# Interface mutations in a minibinder against HigB

The starting design was a helical minibinder of 94 residues, modelled against the mRNA interferase HigB from Acidobacteriaceae. All structures and binding effects described here were computed, not measured.

Target sequence: MRVIARGTLNDFVKSRVPKAQQKIVKDHLDAWYAEAEKAAWKTSAELKAQYSSASIISAERVVFNIKGNDYRLVVAINYSFGILLIKWLGTHEEYDKIDVKEVAYDENRYANSSDKK

Starting binder sequence: MSEELIETTREALKEVFKKKGVGISDREVDGIIYYLERNEDFMDLIDHAIEKKFSNKRTKEMLVAMLIQDDIFKFLLNLLKRAREDIEEEEANQ

Predicted complex (target, then binder):
């Protein structure tokens, strides 16, 4: 799958993850990224077979668990084009407060930063 | 981006804005493309089409499918606003 984008993951780590945990979470995300990049999922069933703990939210939205149960990675997937868009990363506590179906694309990406100052 | 991919992107943007019912000029489309060429996520879509050797038609279909999503289209509307401001500034300086 084409994961869009790796820089987006790094920016989410800087903005969503406490500094003391950033390296550990980044290492788990890098492992996930490498697996997702190699993957050729054509259906949510194929994805779920590889990631049994993933939540299939809709036809296009999936939530991965990162670093056990500590973090949630929300993605949008187009199986036809082989594309995976990073939508949101945060703690499971933060995840309980968002609308996973509607979590918005970050408009501030053009400022060359995902930091929300 | 190559001229061929720029034209494909132009066609995709025109289709997206037409489907959303938002009027757009050719100059405004080119103004949006200026910002998209500098957007990491957008260029990653372009790079994916290149790596997979998509035809121009399939690249356009991919771009329409991605850019028509409500959250991404809201982002395109913000770029349209910026493109209109840039055009106004250019005309004021002539």
């Amino acid at each position: 799958m084409r994961v869009i984008a790796r820089g987006t993951l790094n920016d989410f780590v800087k903005s969503r993850v406490p500094k003391a945990q950033q390296k550990i979470v980044k290492d788990h995300l890098d492992a996930w990224y490498a697996e997702a990049e190699k993957a050729a999922w054509k259906t949510s069933a194929e994805l779920k077979a590889q990631y049994s703990s993933a939540s299939i939210i809709s036809a296009e939205r999936v939530v991965f668990n990162i670093k056990g149960n500590d973090y949630r990675l929300v993605v949008a997937i187009n199986y036809s084009f082989g594309i995976l868009l990073i939508k949101w990363l945060g703690t499971h506590e933060e995840y309980d407060k968002i609308d996973v179906k509607e979590v918005a694309y970050d408009e501030n990406r053009y400022a060359n930063s995902s930091d929300k100052k | 981006m190559s001229e061929e991919l720029i034209e494909t992107t132009r066609e995709a943007l025109k289709e997206v804005f037409k489907k959303k019912g938002v009027g757009i000029s050719d100059r405004e489309v080119d103004g949006i493309i200026y910002y998209l060429e500098r957007n990491e996520d957008f260029m990653d879509l372009i790079d994916h089409a290149i790596e997979k050797k998509f035809s121009n038609k399939r690249t356009k279909e991919m771009l329409v499918a991605m850019l028509i999503q409500d959250d991404i289209f809201k982002f395109l509307l913000n770029l349209l606003k910026r493109a209109r401001e840039d055009i106004e500034e250019e005309e004021a300086n002539q």

Binder helices 3 and 4 lay across the target's strand residues Ile4 and Ile83 and its loop residue Phe81, while helix 5 reached target Tyr105 and Tyr110. Salt bridges tied the binder to target Arg2, Lys87, Glu107 and Arg109.

## L45M and D71E

Binder Leu45, in helix 3, touched target Ile4 and Ile83. Asp71, in helix 5, paired with target Lys87, lay against Tyr105 and hydrogen-bonded to its backbone. The variant ranked lower than the start. Met45 kept only Ile4, while Glu71 paired with target Arg61 and Lys87 and touched Ala104, but left Tyr105. Added salt bridging apparently did not offset the lost close contacts.

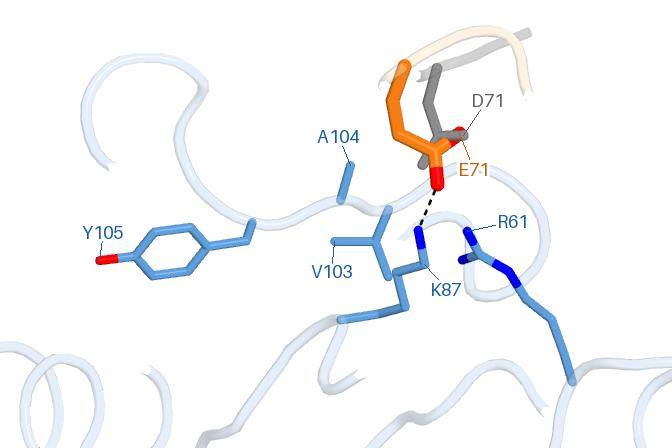
D71E near target Lys87 and Tyr105, with the old side chain gray, the new one orange and target residues blue. In every panel, a dashed line is a polar contact in that particular model; the text goes by what most predictions agree on, which may be fewer bonds.

## F54L and M62I

Binder loop residue Phe54 rested on target Phe81, and Met62, in helix 4, spanned Phe81 and Ile83. The predicted effect was strongly negative, and the binder could not be placed reliably. Leucine removes an aromatic face, and isoleucine is shorter and stiffer than methionine, so either may have spoiled the fit around Phe81.

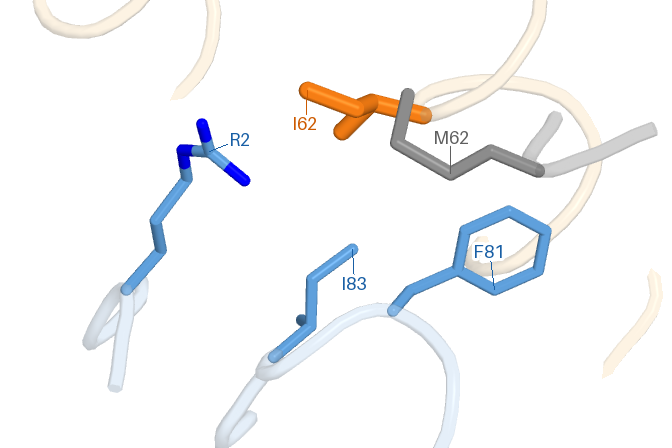
M62I with target Arg2, Phe81 and Ile83.

## L45W and F75L

These mutations replaced binder Leu45, over target Ile4 and Ile83, and helix 5 residue Phe75, against target Tyr110. The modelled interaction got weaker. Trp45 traded Ile83 for Leu85, Leu75 moved to target Tyr105 and Glu107, and the salt bridges to target Arg109 and Glu107 disappeared. Both replacements for Leu45 had lost Ile83, suggesting that leucine fitted this spot better.

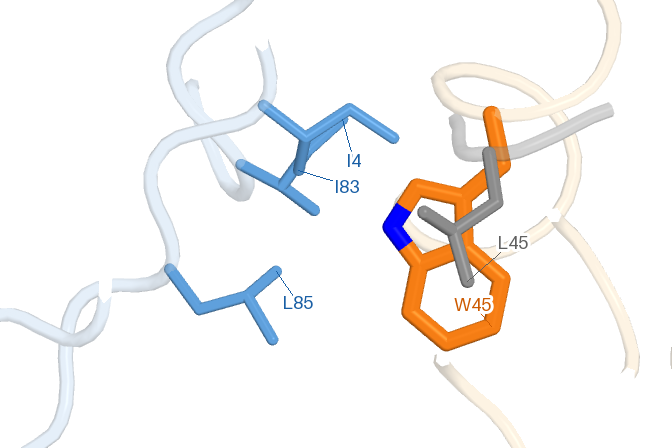
L45W with target Ile4, Ile83 and Leu85.

## D47N and E61S

Binder Asp47, in helix 3, only grazed target Arg2, and Glu61, in helix 4, touched target Phe81. The pair was predicted to be tolerated, without gain, and was not kept. Both new residues retained those contacts, although binder Asp41 lost its salt bridge to target Arg109. Neither removed charge appeared essential.

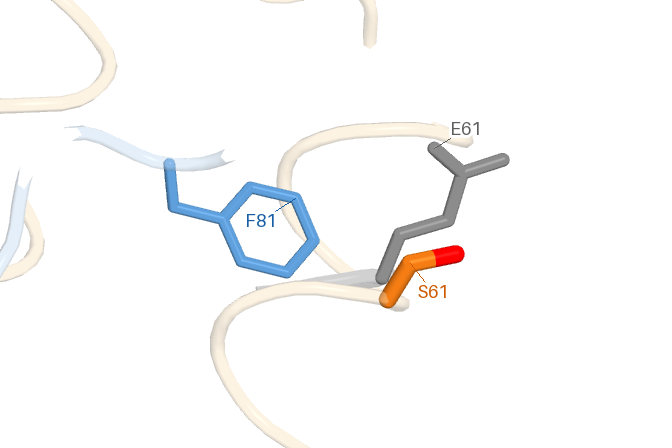
E61S beside target Phe81.

## M62F and R82Q

Binder Met62 covered target Phe81 and Ile83, whereas Arg82, in helix 5, had no persistent target contact. This variant was predicted to diminish binding. Phe62 reached the same partners and Gln82 stayed free, but the binder shifted and its Phe75 left target Tyr110. A rigid ring may have fitted less easily than flexible methionine.

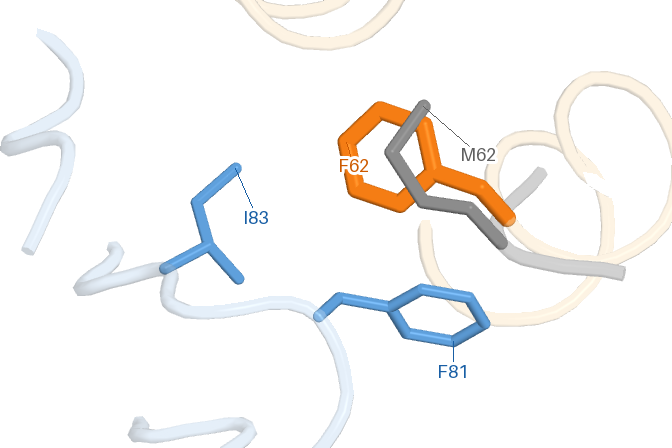
M62F with target Phe81 and Ile83.

## R58K and Q69M

Binder Arg58, in helix 4, hydrogen-bonded to the backbone of target Ser80 and leaned on Phe81. Loop residue Gln69 brushed target Leu85 and Lys87. The ranking hardly moved, so the start remained the current lead. Lys58 kept Phe81 without the hydrogen bond, and Met69 reached target Ala76. Either these differences mattered little or they cancelled.

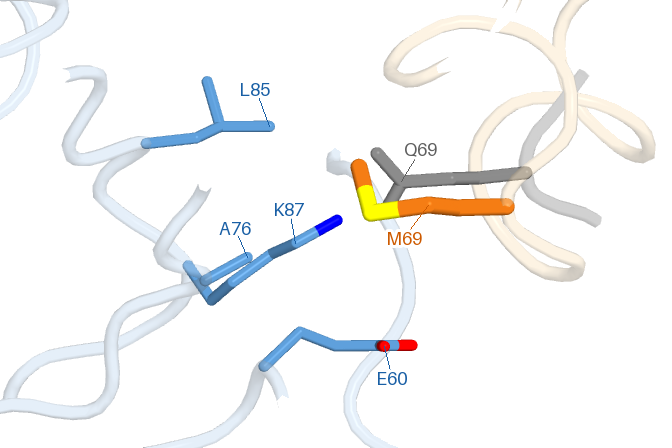
Q69M near target Ala76, Leu85 and Lys87.

## D71Y and L79V

Binder Asp71 engaged target Lys87 and Tyr105, while Leu79, in helix 5, made no lasting target contact. The changes were predicted to be severely damaging, and no dependable binding position emerged. Tyrosine puts a large neutral ring where a small acid had met lysine, a plausible cause, although valine might also have destabilized the helix.

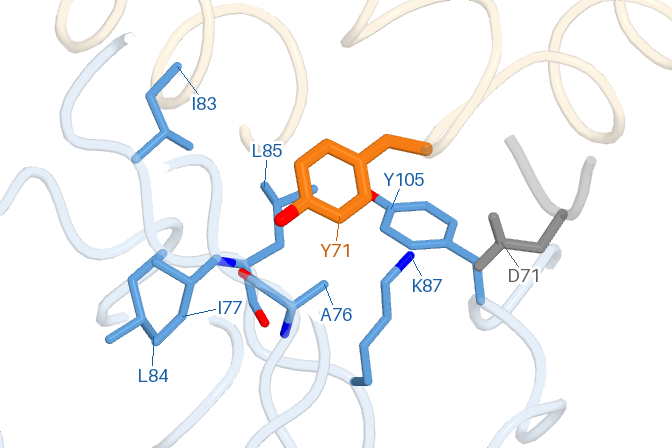
D71Y laid onto the earlier design's pose, near target Leu85, Lys87 and Tyr105.

## F54W and F75A

Binder Phe54 faced target Phe81, and Phe75 faced target Tyr110. The variant ranked higher and became the current lead. Trp54 stayed on Phe81, and Ala75 touched target Glu107 and Tyr110. Binder Asp41 also reached Tyr110, and Asn39 gained hydrogen bonds to the backbone of target Arg109 and Tyr110. Alanine may have let this segment settle closer, while tryptophan offered a broader ring. Their contributions were not separated.

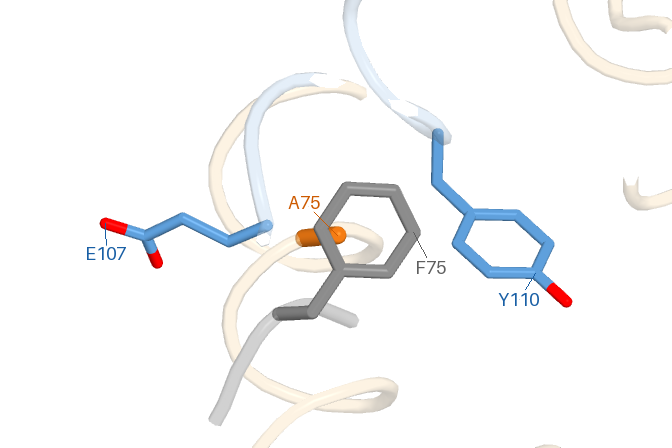
F75A with target Glu107 and Tyr110.

## F42L and R58K

In the current lead, binder Phe42, in helix 3, touched target Tyr110, and Arg58 bonded to target Ser80 alongside Phe81. Predicted binding was essentially unchanged, and the mutations were not retained. Leu42 lost steady contact, Lys58 again kept only Phe81, and binder Asp41 moved from target Ile4 to Ala5. The Ser80 hydrogen bonds thus seemed dispensable.

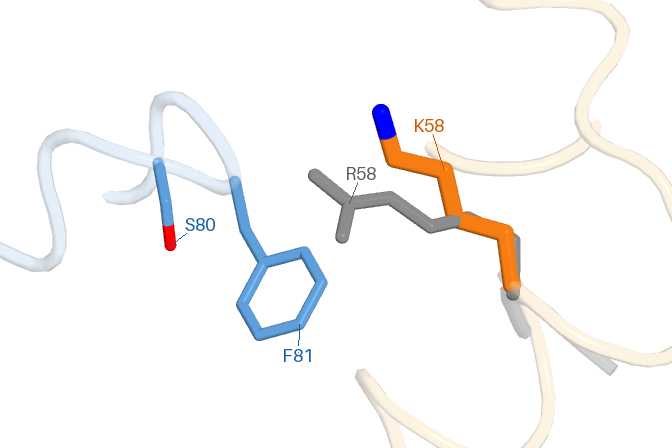
R58K with target Ser80 and Phe81.

## D41S and M62V

Binder Asp41, in helix 3, formed a salt bridge with target Arg109, hydrogen-bonded to Tyr105 and touched Ile4 and Tyr110. Met62 still covered target Phe81 and Ile83. The variant ranked far lower, and its placement was uncertain. Serine lacks the charge for that network, and valine, like isoleucine earlier, is short and branched near the backbone. Either could have been responsible.

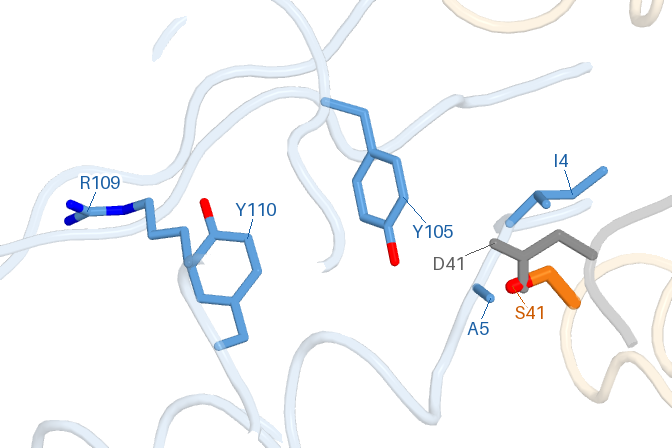
D41S near target Tyr105, Arg109 and Tyr110.

## D47E and M66E

Binder Asp47 lay at the edge of target Arg2, and Met66, in helix 4, contacted target Asn78 and Ile83. Together, the mutations were predicted to boost binding, and both were carried forward. Glu47 remained marginal, but Glu66 hydrogen-bonded to Asn78 while still touching Ile83. Its carbon chain and polar tip probably suited this mixed surface. Farther away, binder Leu36, Arg38 and Glu40 gained contacts with target Tyr110, Ser114 and Ala5, respectively.

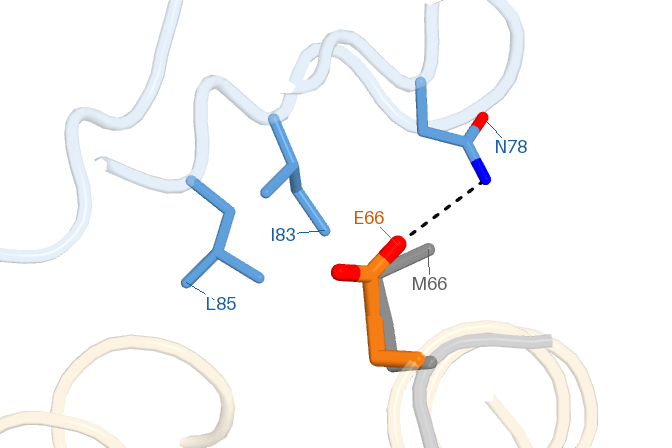
M66E with target Asn78, Ile83 and Leu85.

## L36E and R82G

Binder Leu36, in helix 2, sat against target Tyr110, and Arg82 now hydrogen-bonded to the backbone of target Ala111. The modelled interaction became much weaker. Glu36 kept Tyr110 and added a hydrogen bond to it, but Gly82 made no stable contact, and bonds to the backbone of target Arg109 and Ser114 vanished. Burying a charge may have been costly, or glycine may have loosened helix 5.

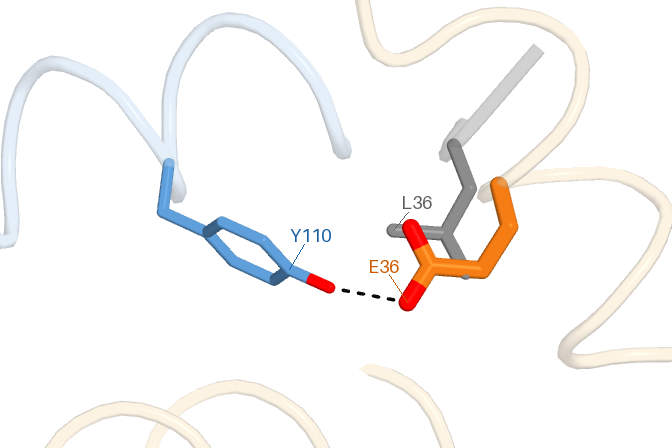
L36E beside target Tyr110.

## R58K and L79F

Binder Arg58 contacted target Ser80 and Phe81, and Leu79 had come to rest on target Tyr110. The predicted effect was sharply negative. Lys58 kept only Phe81. Phe79 stayed on Tyr110, but binder Phe42 lost that contact and Glu40 left target Ala5 and Gly7. Because R58K had appeared in earlier neutral variants, crowding by Phe79 was the likelier cause.

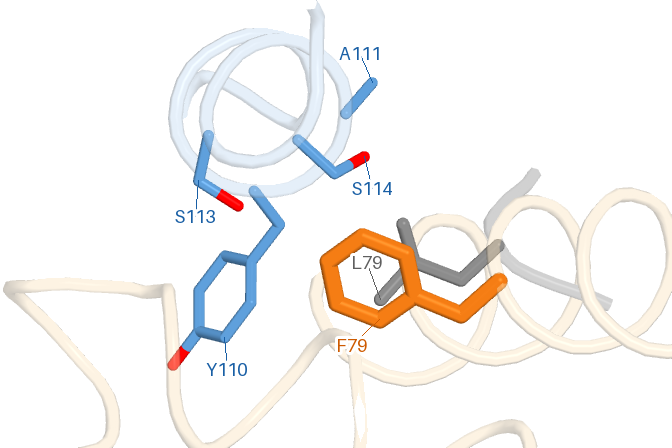
L79F near target Tyr110 and Ala111.

## N39S and H48Q

Binder loop residue Asn39 hydrogen-bonded to the backbone of target Arg109, Tyr110 and Asn112. His48, in helix 3, touched target Arg2 and Ile83 and bonded to the Phe81 backbone. The variant ranked below the current lead. Ser39, probably too short, lost those bonds. Gln48 bonded to the backbone of target Phe81 and Gly82 but gave up Ile83, and binder Asp44 lost its salt bridge to Arg2.

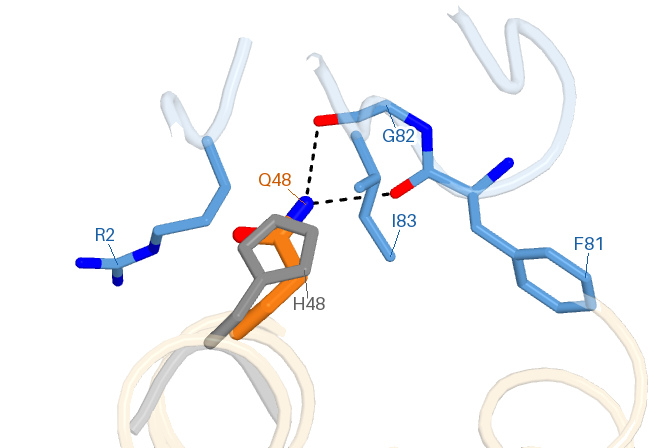
H48Q with target Arg2, Phe81, Gly82 and Ile83.

## A65S and Q69E

Binder Ala65, in helix 4, lightly touched target Asn78 and Phe81, and Gln69 skimmed target Lys87. The pair was predicted to be advantageous and gave a new current lead. Ser65 hydrogen-bonded to Asn78 and settled against Phe81, suggesting that a small hydroxyl suited the gap. Glu69 had no steady partner, so the contacts did not explain any contribution from it.

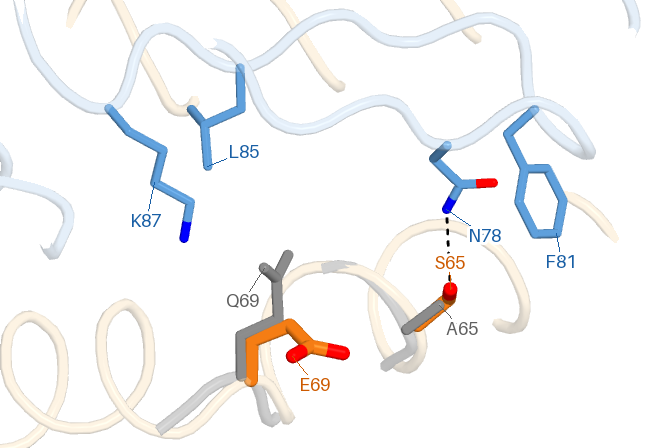
A65S and Q69E with target Asn78, Phe81, Leu85 and Lys87.

## H48I and E66D

Binder His48 touched target Arg2 and Ile83 and bonded to the backbone of Phe81 and Gly82. Glu66 linked target Asn78 and Ile83. The variant ranked much lower, with no trustworthy model of the complex. Isoleucine's side chain cannot hydrogen-bond, and aspartate may have been too short to serve both of Glu66's partners.

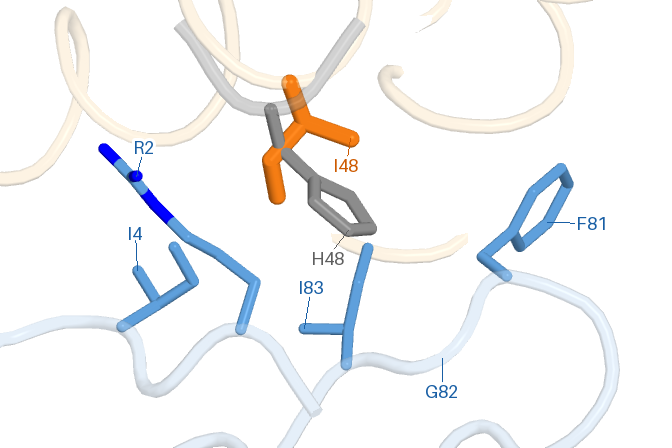
H48I near target Arg2, Phe81, Gly82 and Ile83.

## The final design and the target's preferences

The best design carried D47E, F54W, A65S, M66E, Q69E and F75A. It ranked far higher than the start, and its interface was predicted with confidence.

Final binder sequence: MSEELIETTREALKEVFKKKGVGISDREVDGIIYYLERNEDFMDLIEHAIEKKWSNKRTKEMLVSELIEDDIFKALLNLLKRAREDIEEEEANQ

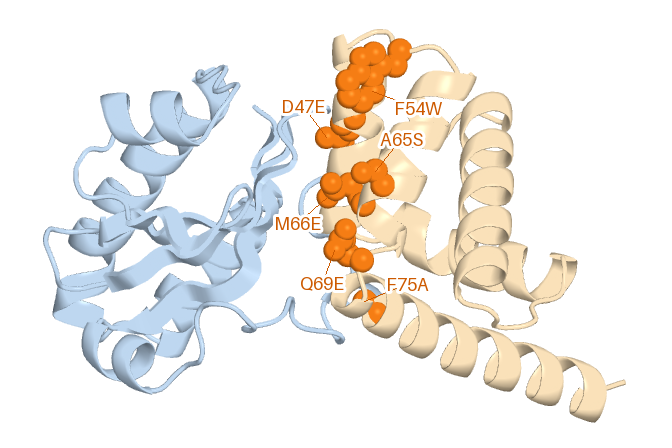
The final complex, with the target pale blue, the binder pale orange and side chains that differ from the start as orange spheres.

Because mutations came in pairs, preferences at single positions remain inferences. Over target Ile4, Phe81 and Ile83, the predictions favor a fitted hydrophobic surface: binder Leu45, an aromatic residue at 54 and flexible Met62, with His48 combining ring contact and backbone hydrogen bonding. Beside target Asn78, they favor polar groups of suitable reach, as in binder Ser65 and Glu66. Acids at binder positions 41, 44, 51 and 71 complement target Arg109, Arg2 and Lys87. Around target Tyr110, the favored arrangement has small Ala75, leucines at 36 and 79, and Asn39 bonding to the target backbone.

The predictions argue against branched or bulky replacements at 62, larger residues at 45, 71 or 79, shorter ones at 39 or 66, and loss of the acid at 41, the histidine at 48 or the arginine at 82. Binder positions 47 and 61 appeared more forgiving.